A minibinder against a HEAT repeat-like protein

The surface this binder covers is built mostly of helices, with exposed aromatic rings set among charged and polar side chains. It belongs to a PBS lyase HEAT repeat-like domain protein from Myxococcaceae, and the 87-residue minibinder meets it with strands and loops.

Target sequence: MKDIVGSDRRAIVNAATLLSGDPTTTGELLELLKVENRAEPRQGILHALSWHGDLRTWGLMVRILADDNEDPKVRGQAAEGLAYMFDLVKADSPEFELAVKTLLEALSDPSLEVRYNAIFAIGATKHPPLIPALEALLGDSTPVPGWGDTIGRKAADAIEWLAWSKSS

Starting binder: MKKKRVRGILQVDEDEDSTLTLELDDDTTVEVTVNGNDVTVTVNGDEENSATVDAGRLKLVTLDDVDFVVRPNDFGQVVVFIEKIKD

In silico complex, binder last:
């Protein structure tokens, strides 16, 4: 637990990975998040929470993603966290609609990190009506540093994911 | 029998493989192994029902009725989304 609010990135990542497998830590992680102001510990806490499968954190992820005052890496992590949780909600639910609206707005975020993760999270919805929003990005050859990818290429991947379905 | 997305996260280690084994239902077990940037997915331990992909960017793999979506994250890990497409 203490390593997730430490100063060493590798220790933060290892702690986040370990804690992501232990949903009994949800409450303690939420308390740590209330007082932690540094981006890397906040990123690690959101990562762990997003794997707990607990809808109580849904609104938190949406709120952080929409918060212009939050560090872009933390906003990007909130988008990634929602991607892990979309199987917990139905496409016609208020939770789904709120997250999708916020993700669509995040496609215009000034941060490449946020836009890149929002594209991924939209793919994770498995909701094909979102394809037109991603098609608008296909021509965007902007490189995303550290990912070996471009905005347009990520959009194409997400479109393929959204279209990848079969009926029973 | 349940139709669910399951998810896994695997640590990338230069010196050791990481392996995750998930049971999707009574008849379907999947195994994901990361060795460097190579991600190998296998259904029911069947070498002929397996594929290896590069985890450097998002990849989609279908083996029988199982979809795997493989991607890196900002922590240098490999994330896998797994879904059984039909009953």
């Amino acid at each position: 637990m203490k390593d997730i609010v430490g100063s060493d990135r590798r220790a933060i990542v290892n702690a986040a990975t370990l804690l992501s497998g232990d949903p009994t830590t949800t409450g303690e992680l939420l308390e740590l998040l209330k007082v932690e102001n540094r981006a890397e510990p906040r990123q690690g806490i959101l990562h762990a929470l997003s794997w707990h499968g607990d809808l109580r954190t849904w609104g938190l992820m949406v709120r952080i993603l929409a918060d212009d005052n939050e560090d872009p890496k933390v906003r990007g992590q909130a988008a990634e966290g929602l991607a892990y949780m979309f199987d917990l909600v139905k496409a016609d639910s208020p939770e789904f609609e709120l997250a999708v609206k916020t993700l669509l707005e995040a496609l215009s975020d000034p941060s490449l990190e946020v836009r890149y993760n929002a594209i991924f999270a939209i793919g994770a919805t498995k909701h094909p009506p979102l394809i037109p929003a991603l098609e608008a990005l296909l021509g965007d050859s902007t490189p995303v540093p550290g990912w070996g990818d471009t905005i347009g290429r990520k959009a194409a991947d997400a479109i393929e994911w959204l279209a990848w379905s079969k009926s029973s | 029998m349940k139709k669910k997305r399951v998810r896994g996260i695997l640590q990338v280690d230069e010196d050791e493989d990481s392996t995750l084994t998930l049971e999707l239902d009574d008849d379907t077990t999947v195994e994901v192994t990361v060795n460097g940037n190579d991600v190998t997915v296998t259904v029911n331990g069947d070498e002929e029902n397996s594929a290896t992909v590069d985890a450097g960017r998002l990849k989609l793999v279908t083996l029988d009725d199982v979809d795997f979506v493989v991607r890196p994250n900002d922590f240098g890990q490999v994330v896998v989304f797994i879904e059984k497409i039909k009953d």

None of these binders has been made or assayed; every structure and outcome is computed. Each variant is compared with the baseline, the best design up to that point. Substitutions are always in the binder.

What happens on changing leucine 58 to methionine, in a loop resting against the target's Phe120, Asp157 and Trp161? The substitution is predicted to be neutral. Methionine keeps those partners and adds Ala158, so another flexible, nonpolar side chain seems to serve equally well. Leucine stays.

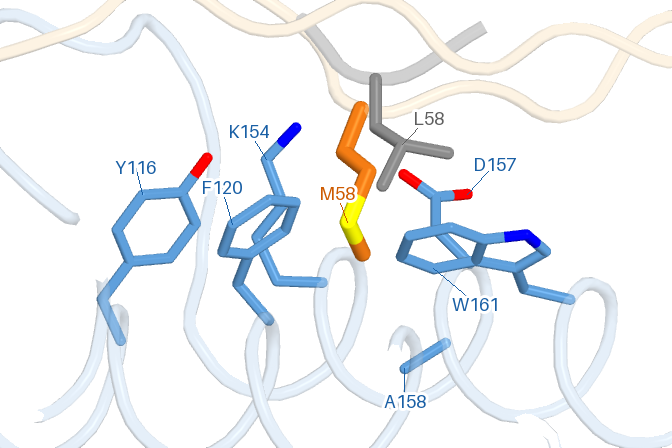
Leucine 58 to methionine near the target's Phe120, Asp157 and Trp161, with the old side chain gray, the new one orange and target residues blue. In every panel, a dashed line is a polar contact in that particular model; the discussion ignores those that don't recur across predictions.

How about aspartate 67 to alanine together with phenylalanine 81 to alanine? The aspartate hydrogen-bonds to the target's Trp164, and the phenylalanine lies against its Ala83, Tyr84, Phe120 and Trp161. This variant ranks about level and is set aside. Ala67 still touches Trp164, without the hydrogen bond, while Ala81 has no lasting partner. The contacts do not explain why losing so much costs so little.

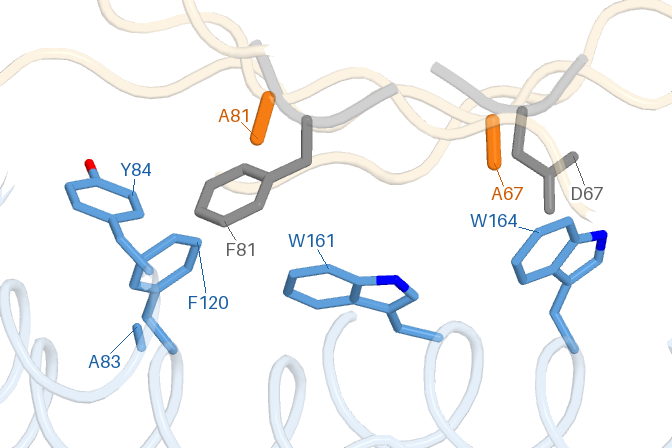
Phenylalanine 81 and aspartate 67 to alanine, with the target's Tyr84, Phe120, Trp161 and Trp164.

What follows from aspartate 74 to serine? This loop aspartate forms salt bridges with the target's Arg9 and Lys73, hydrogen-bonds to Gln43, touches Trp147 and sits near Glu113. The variant ranks better and becomes the baseline. Serine keeps Trp147 and hydrogen-bonds to the target's Gln77 and Glu80. A small, uncharged residue probably fits more comfortably than a carboxylate among these glutamates.

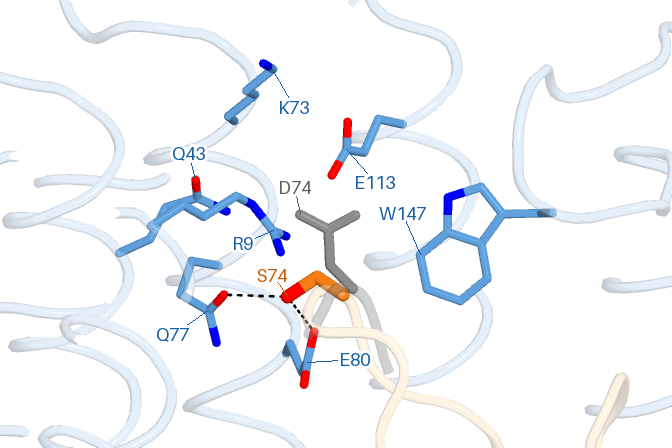
Aspartate 74 to serine amid the target's Arg9, Lys73, Gln77, Glu80, Glu113 and Trp147.

Does lysine 86 to arginine matter, in a loop with no stable hold on the target? No change in affinity is expected, and lysine stays. Arginine finds no partner either, and the charge is the same.

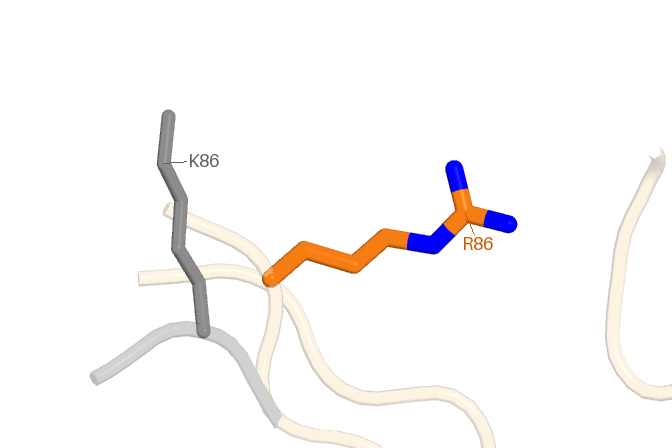
Lysine 86 to arginine, with no target residue near enough to draw.

What of phenylalanine 75 to leucine, where the loop's ring nestles against the target's Val13, Gln43, Gly44 and His47? By the model, this variant is less likely to bind, so phenylalanine remains. Leucine reaches only Val13 and His47, suggesting that the broad ring is needed to fill the site.

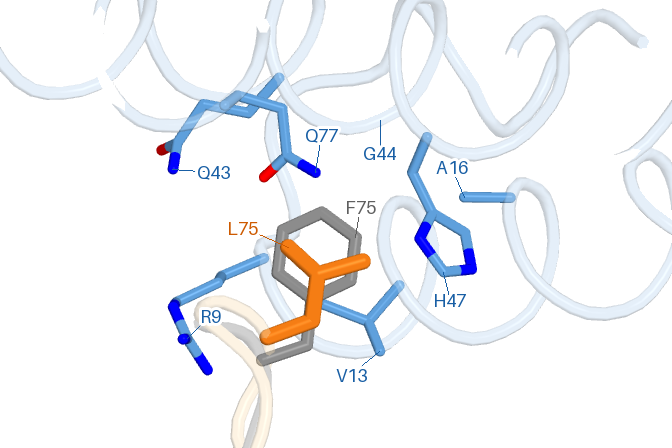
Phenylalanine 75 to leucine beside the target's Val13, Gln43, Gly44 and His47.

How does the binder take arginine 57 to tyrosine with leucine 58 to lysine? The arginine pairs with the target's Asp157 and lies along Asp149 and Arg153; the leucine touches Asp157 and Trp161. The combination is predicted to be deleterious and is dropped. Tyr57 merely grazes the target's Gly148, and Lys58 keeps only Asp157. The lost salt bridge, the lost tryptophan contact or both could be responsible.

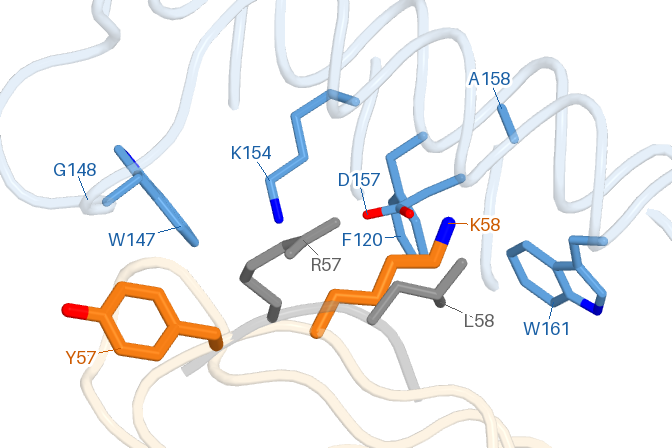
Arginine 57 to tyrosine and leucine 58 to lysine, with the target's Gly148, Asp157 and Trp161.

And phenylalanine 68 to tryptophan, at a strand position that only brushes the target's Trp164? It ranks worse and is not kept. Tryptophan makes the same faint contact, and the binder's Ser74 loses its hydrogen bond to the target's Gln77. The local contacts offer no explanation, though the extra bulk might disturb the binder's own fold.

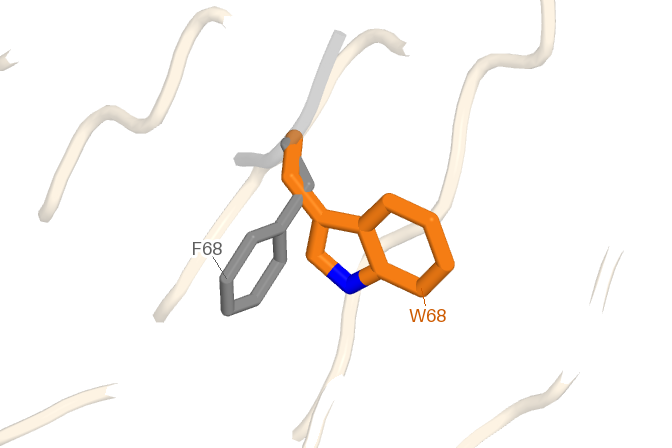
Phenylalanine 68 to tryptophan, with no target residue within drawing range.

What comes of glutamine 77 to phenylalanine, on a strand where the glutamine hydrogen-bonds to the target's Thr17? This is expected to reduce affinity, so glutamine stays. The ring meets the target's Val13 instead, while the binder's Phe75 loses His47 and its Val79 loses Trp51. It apparently gives up a polar bond and unsettles its neighbors too.

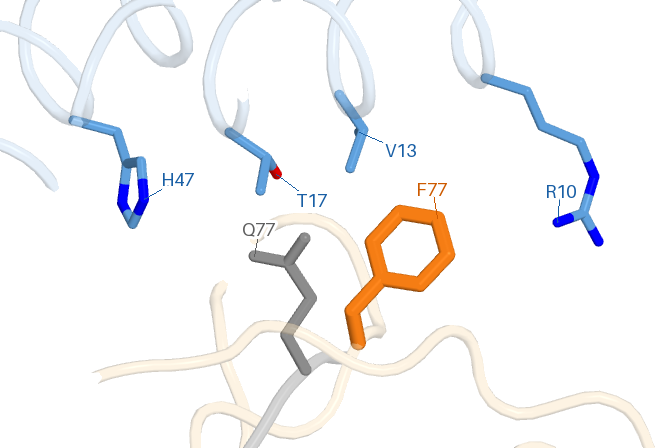
Glutamine 77 to phenylalanine near the target's Val13, Thr17 and His47.

Where do isoleucine 9 to phenylalanine and lysine 59 to arginine lead? Both sit on strands, the isoleucine touching the target's Trp51 and the lysine making no regular contact. Together they are predicted to be beneficial, and both enter the baseline. Phe9 spans the target's Thr17, His47 and Trp51, while Arg59 just skims Asp157. Wider coverage by the ring is a plausible reason, but neither substitution is tried alone.

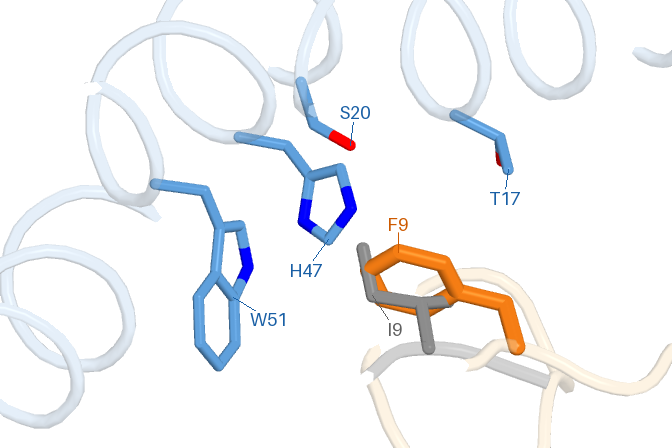
Isoleucine 9 to phenylalanine with the target's Thr17, Ser20, His47 and Trp51.

What about leucine 60 to lysine with serine 74 to glycine? The leucine lies across the target's Glu160, Trp161 and Trp164, and the serine hydrogen-bonds to the target's Gln77 and touches Trp147. The ranking hardly moves, and the baseline stands. Lys60 retains only Trp164, and Gly74 makes a backbone hydrogen bond to the target's Arg9. New contacts from the binder's Arg7 and Val12 may offset the losses.

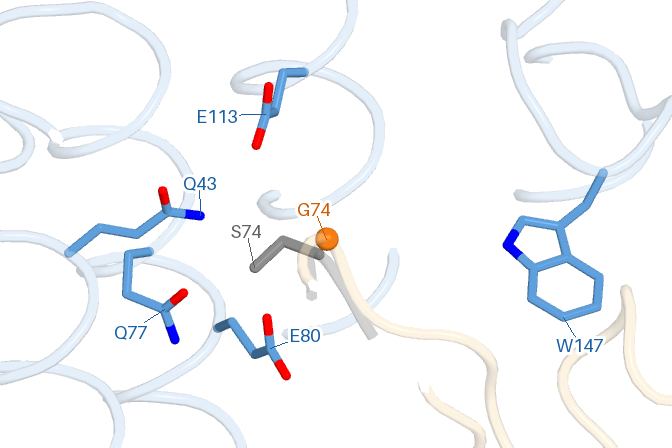
Serine 74 to glycine among the target's Gln43, Gln77, Glu80 and Trp147.

How does arginine 71 to threonine fare? This strand arginine makes a salt bridge with the target's Glu80, hydrogen-bonds to Tyr84, leans on Phe120 and sits close to Lys154. The variant is more likely to bind, by the model, and is carried forward. Threonine keeps Phe120, and the binder's Ser74 regains a backbone bond to Glu80 while losing its bond to the target's Gln77. Relief from repulsion by Lys154, or from crowding, may outweigh the salt bridge.

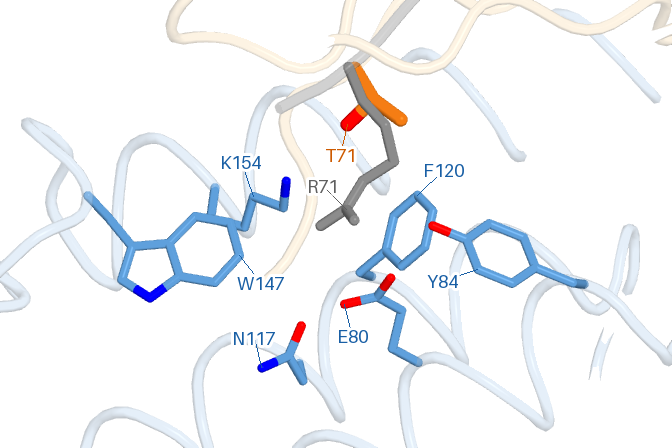
Arginine 71 to threonine near the target's Glu80, Tyr84, Phe120 and Lys154.

Does anything shift with threonine 62 to asparagine, a strand position now only grazing the target's Trp164? The prediction is neutral, and threonine is retained. Asparagine is just as peripheral, which probably leaves little to distinguish these small polar residues.

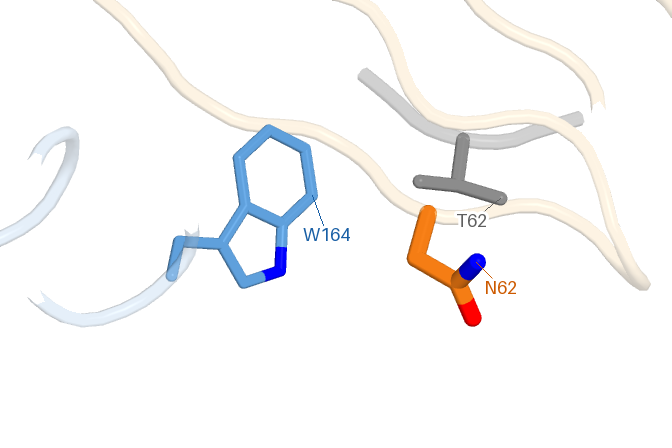
Threonine 62 to asparagine beside the target's Trp164.

What results from phenylalanine 9 to arginine, replacing the ring that covers the target's Thr17, His47 and Trp51? It is expected to enhance affinity and becomes the baseline. Arginine stays against Trp51 and hydrogen-bonds to the target's Ser20 and His47. This partly polar patch seems to suit a side chain that can both lie along a ring and donate hydrogen bonds.

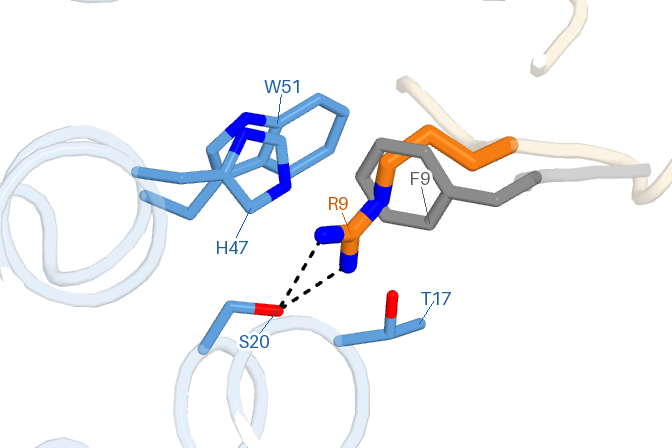
Phenylalanine 9 to arginine with the target's Thr17, Ser20, His47 and Trp51.

And leucine 58 to arginine with aspartate 67 to valine? The leucine sits against the target's Phe120, Asp157 and Trp161, the aspartate against Trp164. This variant ranks far worse and is discarded. Val67 still meets Trp164, but Arg58 holds on to nothing, and the binder's Arg59 loses a salt bridge to Glu160. Position 58 is the likelier cause, since methionine is tolerated there and both variants giving it a positive charge fall behind, although each carries a second substitution.

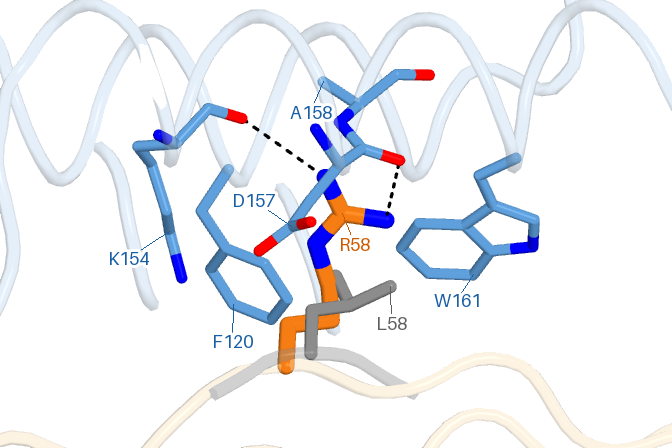
Leucine 58 to arginine near the target's Phe120, Lys154, Asp157 and Trp161.

What does glutamine 11 to phenylalanine do, at a loop position with no consistent target contact? It is predicted to be deleterious, and glutamine stays. The ring reaches the target's Thr17, but the binder's Arg9 loses its hydrogen bond to His47 and its Arg7 a bond to the backbone of Trp51. The new contact may come at the expense of better ones.

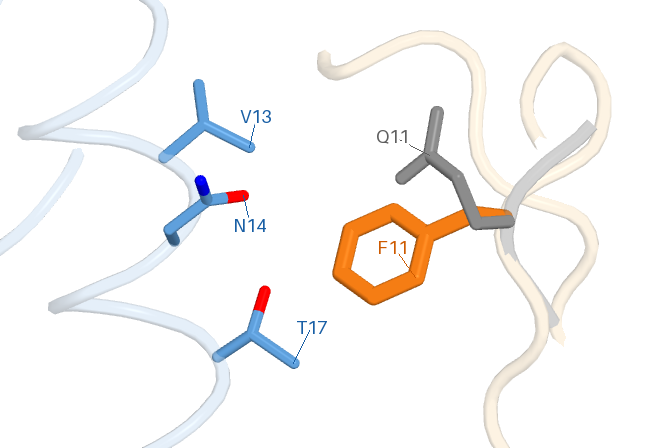
Glutamine 11 to phenylalanine near the target's Val13, Asn14 and Thr17.

The best design overall therefore carries Arg9, Arg59, Thr71 and Ser74. It ranks far better than the start, and its interface is predicted with confidence.

Final binder: MKKKRVRGRLQVDEDEDSTLTLELDDDTTVEVTVNGNDVTVTVNGDEENSATVDAGRLRLVTLDDVDFVVTPNSFGQVVVFIEKIKD

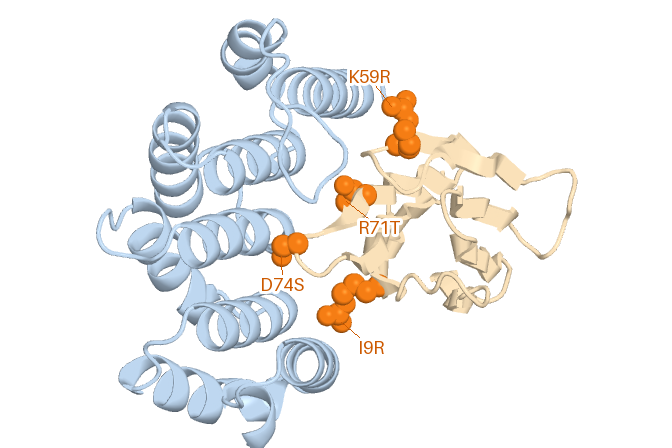
The final complex, with the target pale blue, the binder pale orange and side chains that differ from the start as orange spheres.

What, then, does this target want? The predictions favor a nonpolar side chain at binder position 58, against the target's Phe120 and Trp161, and an aromatic ring at 75, against Val13, Gln43 and His47. They favor arginine at 9, bridging the target's Ser20, His47 and Trp51, and glutamine at 77 to bond with Thr17. Small, uncharged residues suit 71 and 74, near the target's Lys154 and Glu80. The binder's Arg57 and Arg59 pair with the acidic patch at Asp157 and Glu160, though neither is tested alone.

The predictions weigh against positive charge at binder positions 71 and probably 58, aspartate at 74, phenylalanine at 11 or 77, and tryptophan at 68. Here, matching the local shape and charge appears to count for more than simply adding contacts.